# Mutating a nanobody against NADPH-dependent ferric-chelate reductase

Target, NADPH-dependent ferric-chelate reductase: MNNAKSGFTLARRPLELRFRTLTLAAREWIAPDFVRVRLTGSDLAGFDSLGADDHMRLFFVDAPTDSVEELRAAPSREYTPLAWGEDWLDVEFAVHGDEGVAAPWAATAPLGSVVGVGGPRGSLVLEGEPDGWLLAGDETAIPAIRRFAARIPAGVPARIAIEVRGAEHELALDAPVPVEWIHRGGAPAGSVLTEFLGALAEADRPGEAPFVFVAAESSIVKPGRALLERWGVDTAQAIVKGYWKRGEAEYHAPH

Starting nanobody: QVQLVESGGGLVQTGDSLRLSCAASGRTDSIIFMGWFRQAPGKERELVAAILWSRGYAYYADFAKGRFTISRDNAKNMLYLRMSSLKPEDTAVYYCAAAEKPSTFEGESDYNYWGQGTQVTVSS

Predicted starting complex, target first:
């Protein structure tokens, strides 16, 4: 393995794929369109997620069921595991306009509702020590950004930029640098974040060979890749993804 | 500071319909949920319906499903409850309530602001 220039690599690592039946135990709205839920169940024994942007699939039913077959057949969406223990798992939901079944479930499903959880099937693991960090996204990327930010050593150059609707939608996020909140207001999702990324000059690059994570509405991929080129960042050592797409309730990001 | 003022209560007969309104004023930009609660004589106050203020997703108590509709008009800062097929058991003081972040919607302790209530009486 040769990573002397960058100081880190991104390595794929498989996880044992499991389907779990869990219960909605609690919810807390931490911004007007952003909710954290706690899922519980003994099926979480052995749950693991090695990468900050890992995705698992949540399967949403609109009526109670004891049937694993019905649950597996239900509509599903991908979410990042935020935090977990032996019998609990926290997940954060951004409630946007283009959300088939997930938004109503996250918003108002009764406590005690059953949900299916599949995966994560594998991880993309950051190994080594980047000499700089850029983390950028919209609300959908906040869980991954939280997990990446926890890995940033004190004193290492970093920038964290998050697009939300407005000031009332900002939220607490532990990080070694202040979050640069980007307010889109009434503008299309991703448009103001795109302008932010486009304004970053080579002199704005944190460190010499940073780790770059960019995830938001799918239109962010093109400006994100343009940033990698402008900063001379190898695409194999960055993550630039669309997490959702406007007008597509069932969008699944390419991997 | 949010102020809530209910209106539209009154005396009606079994089978009638009634629409309650709640005007919200003040600093409403942090509100996550609004809801309707009711309290019948000698009973605890109970949730009737709640609505996610930003998107309009609604929750209904079992007794309200199929008979009551919660709705809102964000431009006017108005919350509504349309009640149909009213029964004497629906007789209560109805309260408008609002929850700020961080919050949820399930119990009265989750709500920060309350109106003074409006009486609904359903005669036999």
């Amino acid at each position: 393995m040769n990573n002397a220039k960058s100081g880190f690599t991104l390595a794929r690592r498989p996880l044992e794929l499991r389907f779990r039946t869990l219960t909605l135990a609690a919810r807390e709205w931490i911004a007007p369109d952003f909710v954290r839920v706690r899922l519980t169940g003994s099926d979480l024994a052995g749950f693991d997620s090695l990468g900050a942007d890992d995705h698992m699939r949540l399967f949403f039913v609109d009526a109670p069921t004891d049937s694993v077959e019905e649950l597996r057949a239900a509509p599903s969406r991908e979410y990042t595991p935020l935090a977990w223990g032996e019998d609990w798992l926290d997940v954060e939901f951004a409630v946007h306009g283009d959300e088939g079944v997930a938004a109503p479930w996250a918003a108002t499903a009764p406590l005690g509702s059953v949900v299916g959880v599949g995966g994560p099937r594998g991880s993309l693991v950051l190994e080594g020590e980047p000499d700089g960090w850029l983390l950028a996204g919209d609300e959908t990327a906040i869980p991954a950004i939280r997990r990446f930010a926890a890995r940033i050593p004190a004193g290492v150059p970093a920038r964290i930029a998050i697009e939300v609707r407005g000031a009332e939608h900002e939220l607490a996020l532990d990080a070694p640098v202040p979050v640069e909140w980007i307010h889109r207001g009434g503008a299309p999702a991703g448009s103001v974040l795109t302008e932010f990324l486009g304004a970053l000059a080579e002199a704005d690059r944190p460190g010499e060979a940073p780790f770059v994570f960019v995830a938001a509405e799918s239109s962010i991929v093109k400006p994100g890749r343009a940033l990698l080129e402008r900063w001379g960042v190898d695409t194999a050592q960055a993550i630039v993804k669309g997490y959702w797409k406007r007008g597509e309730a069932e969008y699944h990001a390419p991997h | 500071q949010v102020q809530l003022v209910e209106s539209g209560g009154g005396l009606v007969q079994t089978g009638d319909s009634l629409r309650l309104s709640c005007a919200a004023s003040g600093r409403t930009d942090s509100i996550i949920f609004m809801g309707w609660f009711r309290q019948a004589p000698g009973k605890e106050r109970e949730l009737v319906a709640a609505i996610l203020w930003s998107r309009g997703y609604a929750y209904y108590a079992d007794f309200a499903k199929g008979r009551f509709t919660i709705s809102r008009d964000n431009a006017k800062n108005m919350l509504y409850l349309r009640m149909s097929s009213l029964k004497p058991e629906d007789t209560a003081v109805y309260y408008c309530a609002a929850a700020e972040k961080p919050s949820t919607f399930e119990g009265e302790s989750d709500y920060n602001y309350w109106g003074q209530g409006t009486q609904v009486t359903v005669s036999s």

The target site combined strand residues Arg27 and Trp29, a helical patch including Ala103, Pro104, Ala107 and Thr108, and loops bearing Pro32, His96 and Pro110. The nanobody approached with all three binding loops (CDR1, CDR2 and CDR3), gathering its Ile32, Phe33 and Leu52 around target Trp29. Numbering runs sequentially along each chain and follows no antibody scheme.

Every outcome below rests on scoring predicted structures, and nothing was measured. Each step mutated the current lead, the best design up to that point.

## Step 1: Pro102Gly

Pro102, in CDR3, only grazed target Glu28 and Trp29. Its replacement by glycine was computed to be favorable, and the variant became the current lead. Gly102 formed a backbone-to-backbone hydrogen bond with target Trp29. Proline restricts the main chain and lacks an amide hydrogen, so glycine probably let the loop settle better against the strand.

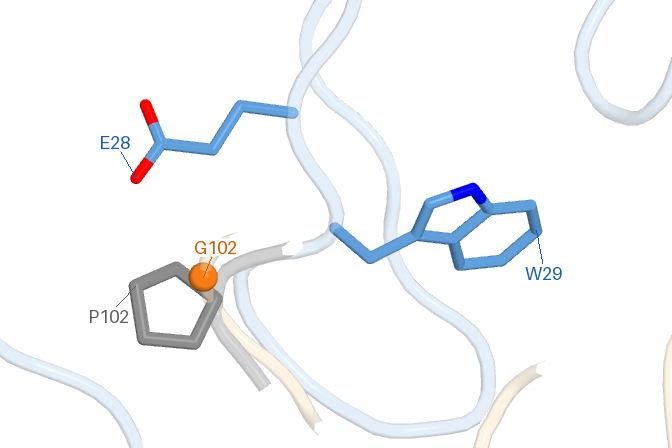
Pro102Gly near target Glu28 and Trp29, with the old side chain in gray, the new residue in orange and target residues in blue. Throughout, dashed lines are the polar contacts of just the one model drawn; the text follows the consensus of the predictions, so the two can differ.

## Step 2: Tyr59Gln

In CDR2, Tyr59 made light contact with target Thr108 and Pro110. Glutamine here was inferior by the score and was not kept. Gln59 brushed Thr108 alone, and contacts shifted elsewhere: binder Ser103, for example, traded its hydrogen bond with the backbone of target Trp29 for one with that of Arg27. The ring may have helped position the nanobody despite touching so little.

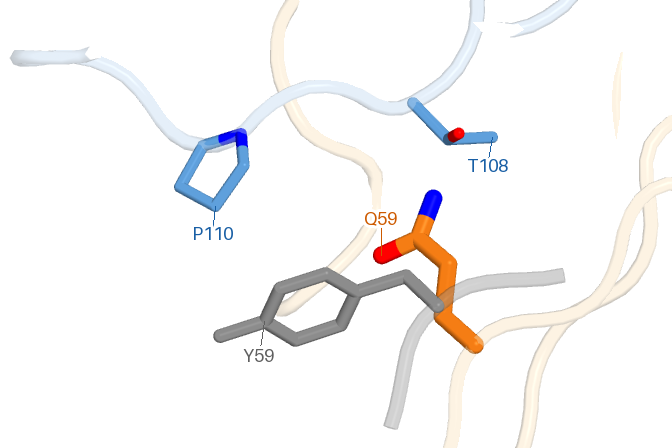
Tyr59Gln beside target Thr108 and Pro110.

## Step 3: Arg55Tyr

Arg55 of CDR2 lay against target His96 and hydrogen-bonded to its backbone. With tyrosine, the nanobody was far less likely to bind, by the model, and the current lead stood. The variant had no reliable placement on the target. A rigid, neutral ring presumably could not reproduce arginine's flexible reach and hydrogen bonding.

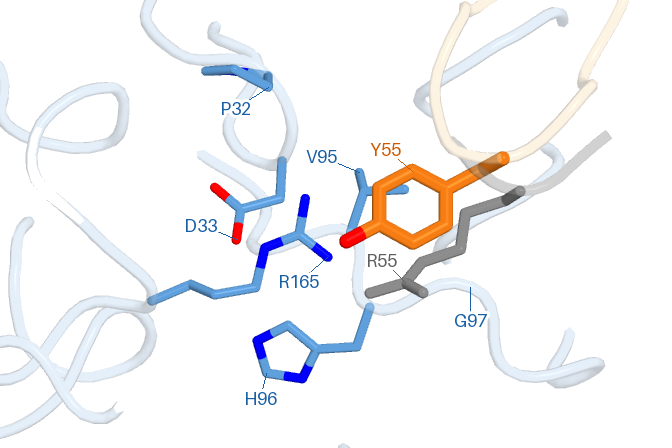
Arg55Tyr with target Asp33, His96 and Arg165.

## Step 4: Phe105Tyr

Phe105, in CDR3, rested on target Arg27 and Thr108. Adding a hydroxyl to its ring was expected to reduce affinity sharply, so phenylalanine stayed. The predicted complex was too uncertain to show new contacts. The hydroxyl may have been crowded, or buried without a hydrogen-bonding partner.

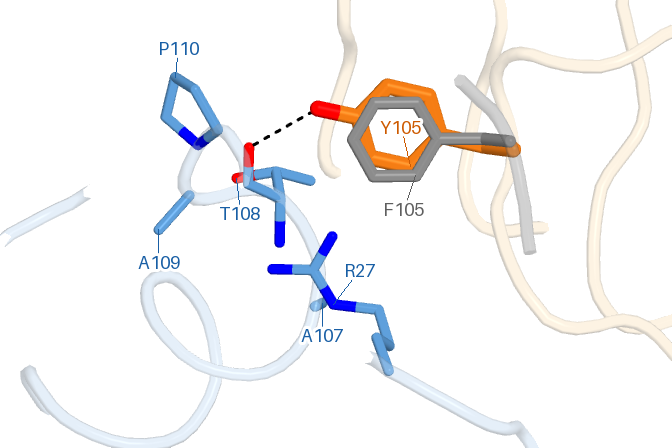
Phe105Tyr among target Arg27, Thr108 and Pro110.

## Step 5: Ser103Gly

The backbone of CDR3 Ser103 was hydrogen-bonded to that of target Trp29. Removing the side chain was computed to be unfavorable, and the mutation was dropped. Gly103 preserved that bond, but neighboring Gly102 lost its own, and binder Lys101 left target Ile30. Consecutive glycines may have made the loop too loose, a cost that new packing by binder Ile32 and Tyr57 apparently did not repay.

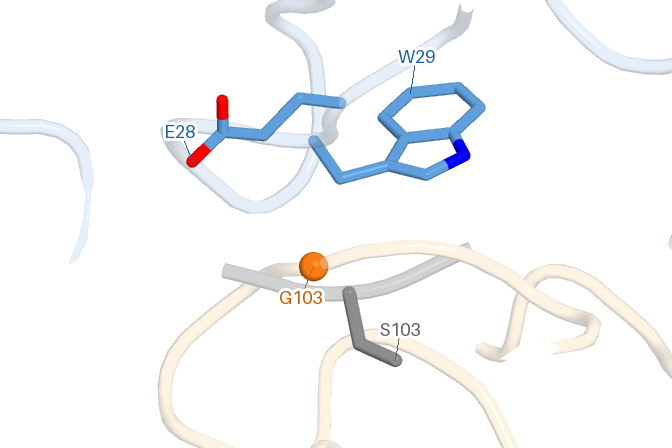
Ser103Gly next to target Glu28 and Trp29.

## Step 6: Ser103Tyr

The same serine, still paired with target Trp29, was next changed to tyrosine. By the score, this variant was far inferior to the current lead and was discarded. No dependable binding arrangement emerged. With the main chain so near the target strand, there was perhaps no room for a large ring.

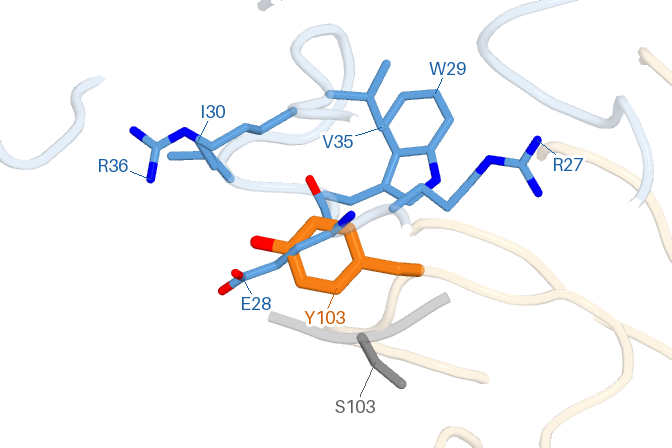
Ser103Tyr laid onto the earlier design's pose, near target Arg27, Glu28, Trp29 and Ile30.

## Step 7: Gly102Asp

Gly102, carried forward from the first step, shared a main-chain hydrogen bond with target Trp29. Aspartate was expected to hurt greatly, and glycine remained. The model could not place the variant with confidence. A negative charge near target Glu28 may have been repelled, although a need for glycine's small size or flexibility would account for both proline and aspartate faring worse.

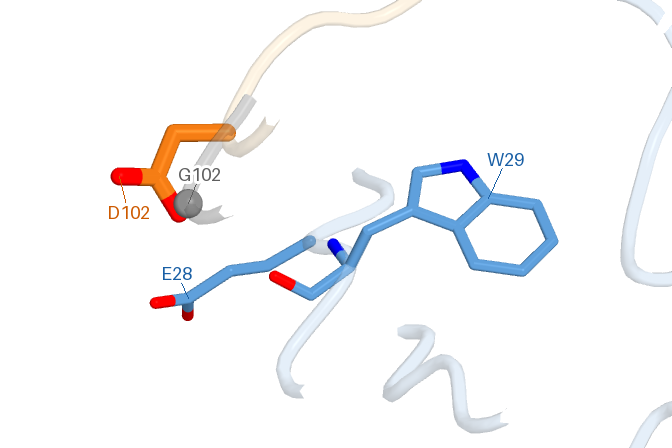
Gly102Asp alongside target Glu28 and Trp29.

## Step 8: Tyr57Gln

Tyr57 of CDR2 leaned on Ala103 and Pro104 in the target's helical patch. The change to glutamine was computed to be strongly unfavorable and was not adopted. Its contacts could not be established, but a flexible polar amide probably covered this nonpolar surface less well than a flat ring.

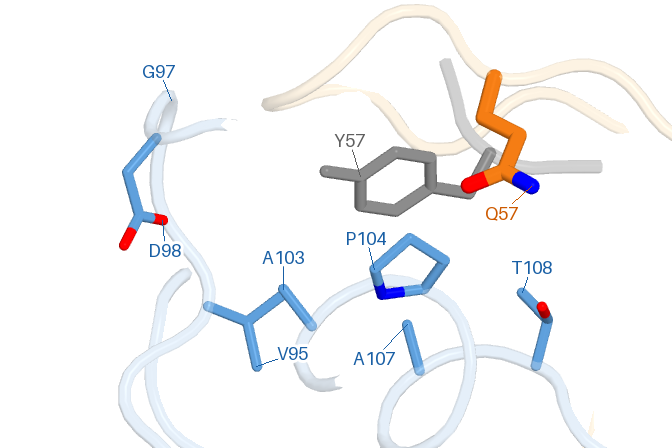
Tyr57Gln with target Val95, Ala103, Pro104 and Ala107.

## Step 9: Tyr57Ser

Serine then replaced the same tyrosine, retaining a hydroxyl without the ring that met target Ala103 and Pro104. By the model, binding became much less likely, and the current lead was unchanged. The complex was again uncertain. Serine was presumably too short to reach the surface that tyrosine covered.

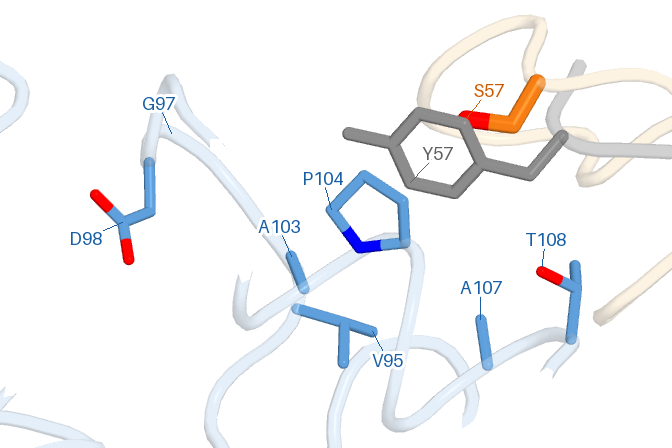
Tyr57Ser facing target Val95, Ala103, Pro104 and Ala107.

## Step 10: Ile32Ala

In CDR1, Ile32 nestled against target Trp29 and Pro32. Trimming it to alanine was expected to reduce affinity severely, so the mutation was set aside. The prediction offered no trustworthy pose. A methyl group likely left too little surface to meet the target's tryptophan.

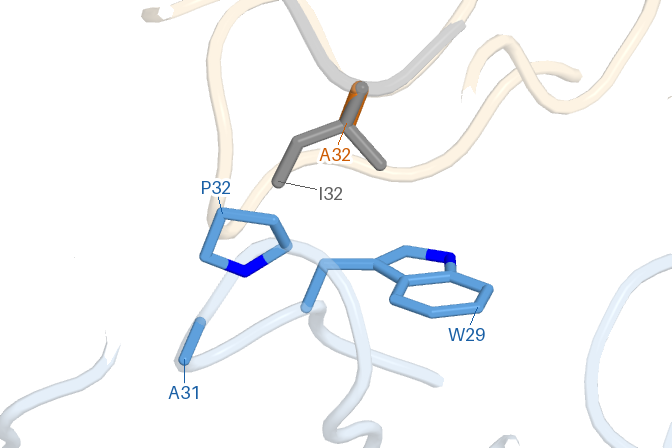
Ile32Ala laid onto the earlier design's pose, beside target Trp29, Ala31 and Pro32.

## Step 11: Glu106Thr

Glu106 of CDR3 formed a salt bridge with target Arg27 and touched Leu111. Threonine proved far inferior by the score, and glutamate was retained. The variant's placement was unreliable, but a short, neutral side chain cannot form a salt bridge, which made loss of the charge pair the likely cause.

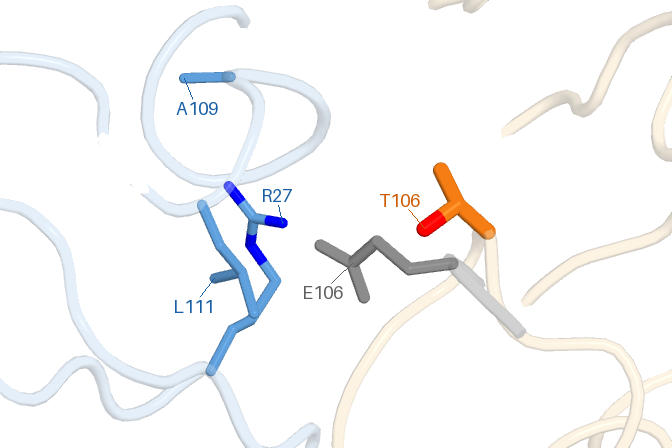
Glu106Thr near target Arg27, Ala109 and Leu111.

## Step 12: Tyr57Trp

Binder Tyr57, still seated on target Ala103 and Pro104, was exchanged for the larger aromatic tryptophan. This was expected to hurt badly and was not carried forward. No convincing complex was predicted. Together with glutamine and serine, the result suggested that the patch suited tyrosine's particular size and shape, and that aromatic character alone was insufficient.

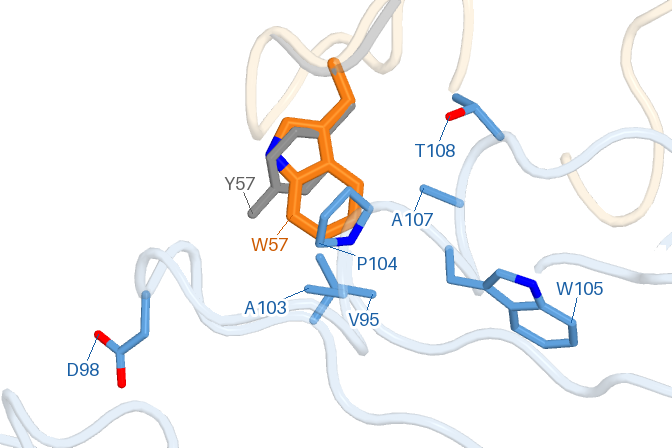
Tyr57Trp laid onto the earlier design's pose, with target Val95, Ala103, Pro104 and Thr108.

## Step 13: Ile32His

Binder Ile32, in contact with target Trp29 and Pro32, was changed to histidine. The mutation was expected to enhance affinity, and it joined Pro102Gly in the current lead.

His32 stayed against target Trp29, while binder Lys101 moved from target Ile30 to Pro32 and binder Tyr59 settled onto target Pro110. The Gly102 backbone hydrogen bond disappeared, so it was evidently dispensable here. Histidine's flat ring may have matched the tryptophan better than isoleucine did, while supplying bulk that alanine lacked. With contacts both gained and lost, however, the cause remained unclear.

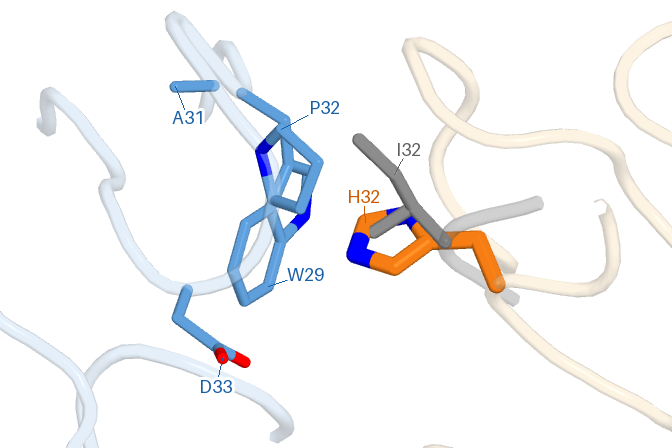
Ile32His among target Trp29, Ala31, Pro32 and Asp33.

## Step 14: Ser103Gly in the His32 background

In the new current lead, binder Ser103 only skimmed target Trp29. Glycine was now computed to be highly unfavorable, a larger setback than before, and serine stayed.

Gly103 gained a backbone hydrogen bond with target Trp29, but the wider interface rearranged. Binder Tyr57 slid from target Ala103 to Ala107, and binder Tyr59 and Lys101 lost their recently acquired packing, although other residues took up those partners. Extra loop flexibility may again have disturbed the overall fit, outweighing a local hydrogen bond.

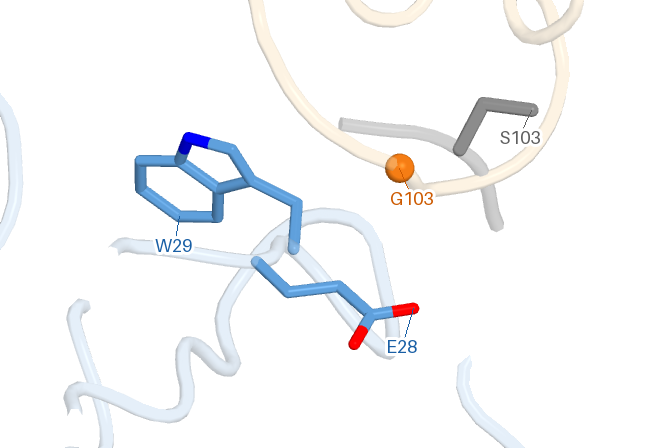
Ser103Gly near target Glu28 and Trp29, with the old binder laid onto the new pose.

## The resulting design: Ile32His/Pro102Gly

The best design overall carried Ile32His/Pro102Gly. It was far superior to the starting nanobody by the score, and its interface was predicted with confidence.

Final nanobody: QVQLVESGGGLVQTGDSLRLSCAASGRTDSIHFMGWFRQAPGKERELVAAILWSRGYAYYADFAKGRFTISRDNAKNMLYLRMSSLKPEDTAVYYCAAAEKGSTFEGESDYNYWGQGTQVTVSS

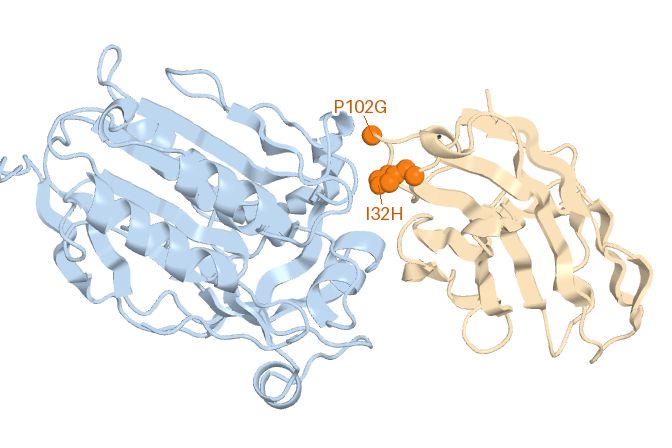
The whole final complex, with the target in pale blue, the binder in pale orange and Ile32His/Pro102Gly marked by orange spheres.

## What the predictions favor at this site

The predictions favored surrounding target Trp29 with substantial side chains: binder His32, Phe33 and Leu52. They preferred tyrosine at binder position 57 against target Val95, Ala103 and Pro104, tyrosine at 59 beside target Pro110, and phenylalanine at 105 against target Arg27 and Thr108.

Complementary charges completed the modelled interface, with binder Arg55, Lys101 and Glu106 forming salt bridges to target Asp33, Glu168 and Arg27, respectively. Beside the target strand, CDR3 fared best with glycine at 102 and serine at 103.

By these predictions, a binder should avoid shrinking position 32, giving up Arg55 or Glu106, replacing the tyrosines at 57 and 59, or adding a hydroxyl to Phe105. It should also avoid proline or aspartate at 102, and either a second glycine or a bulky ring at 103.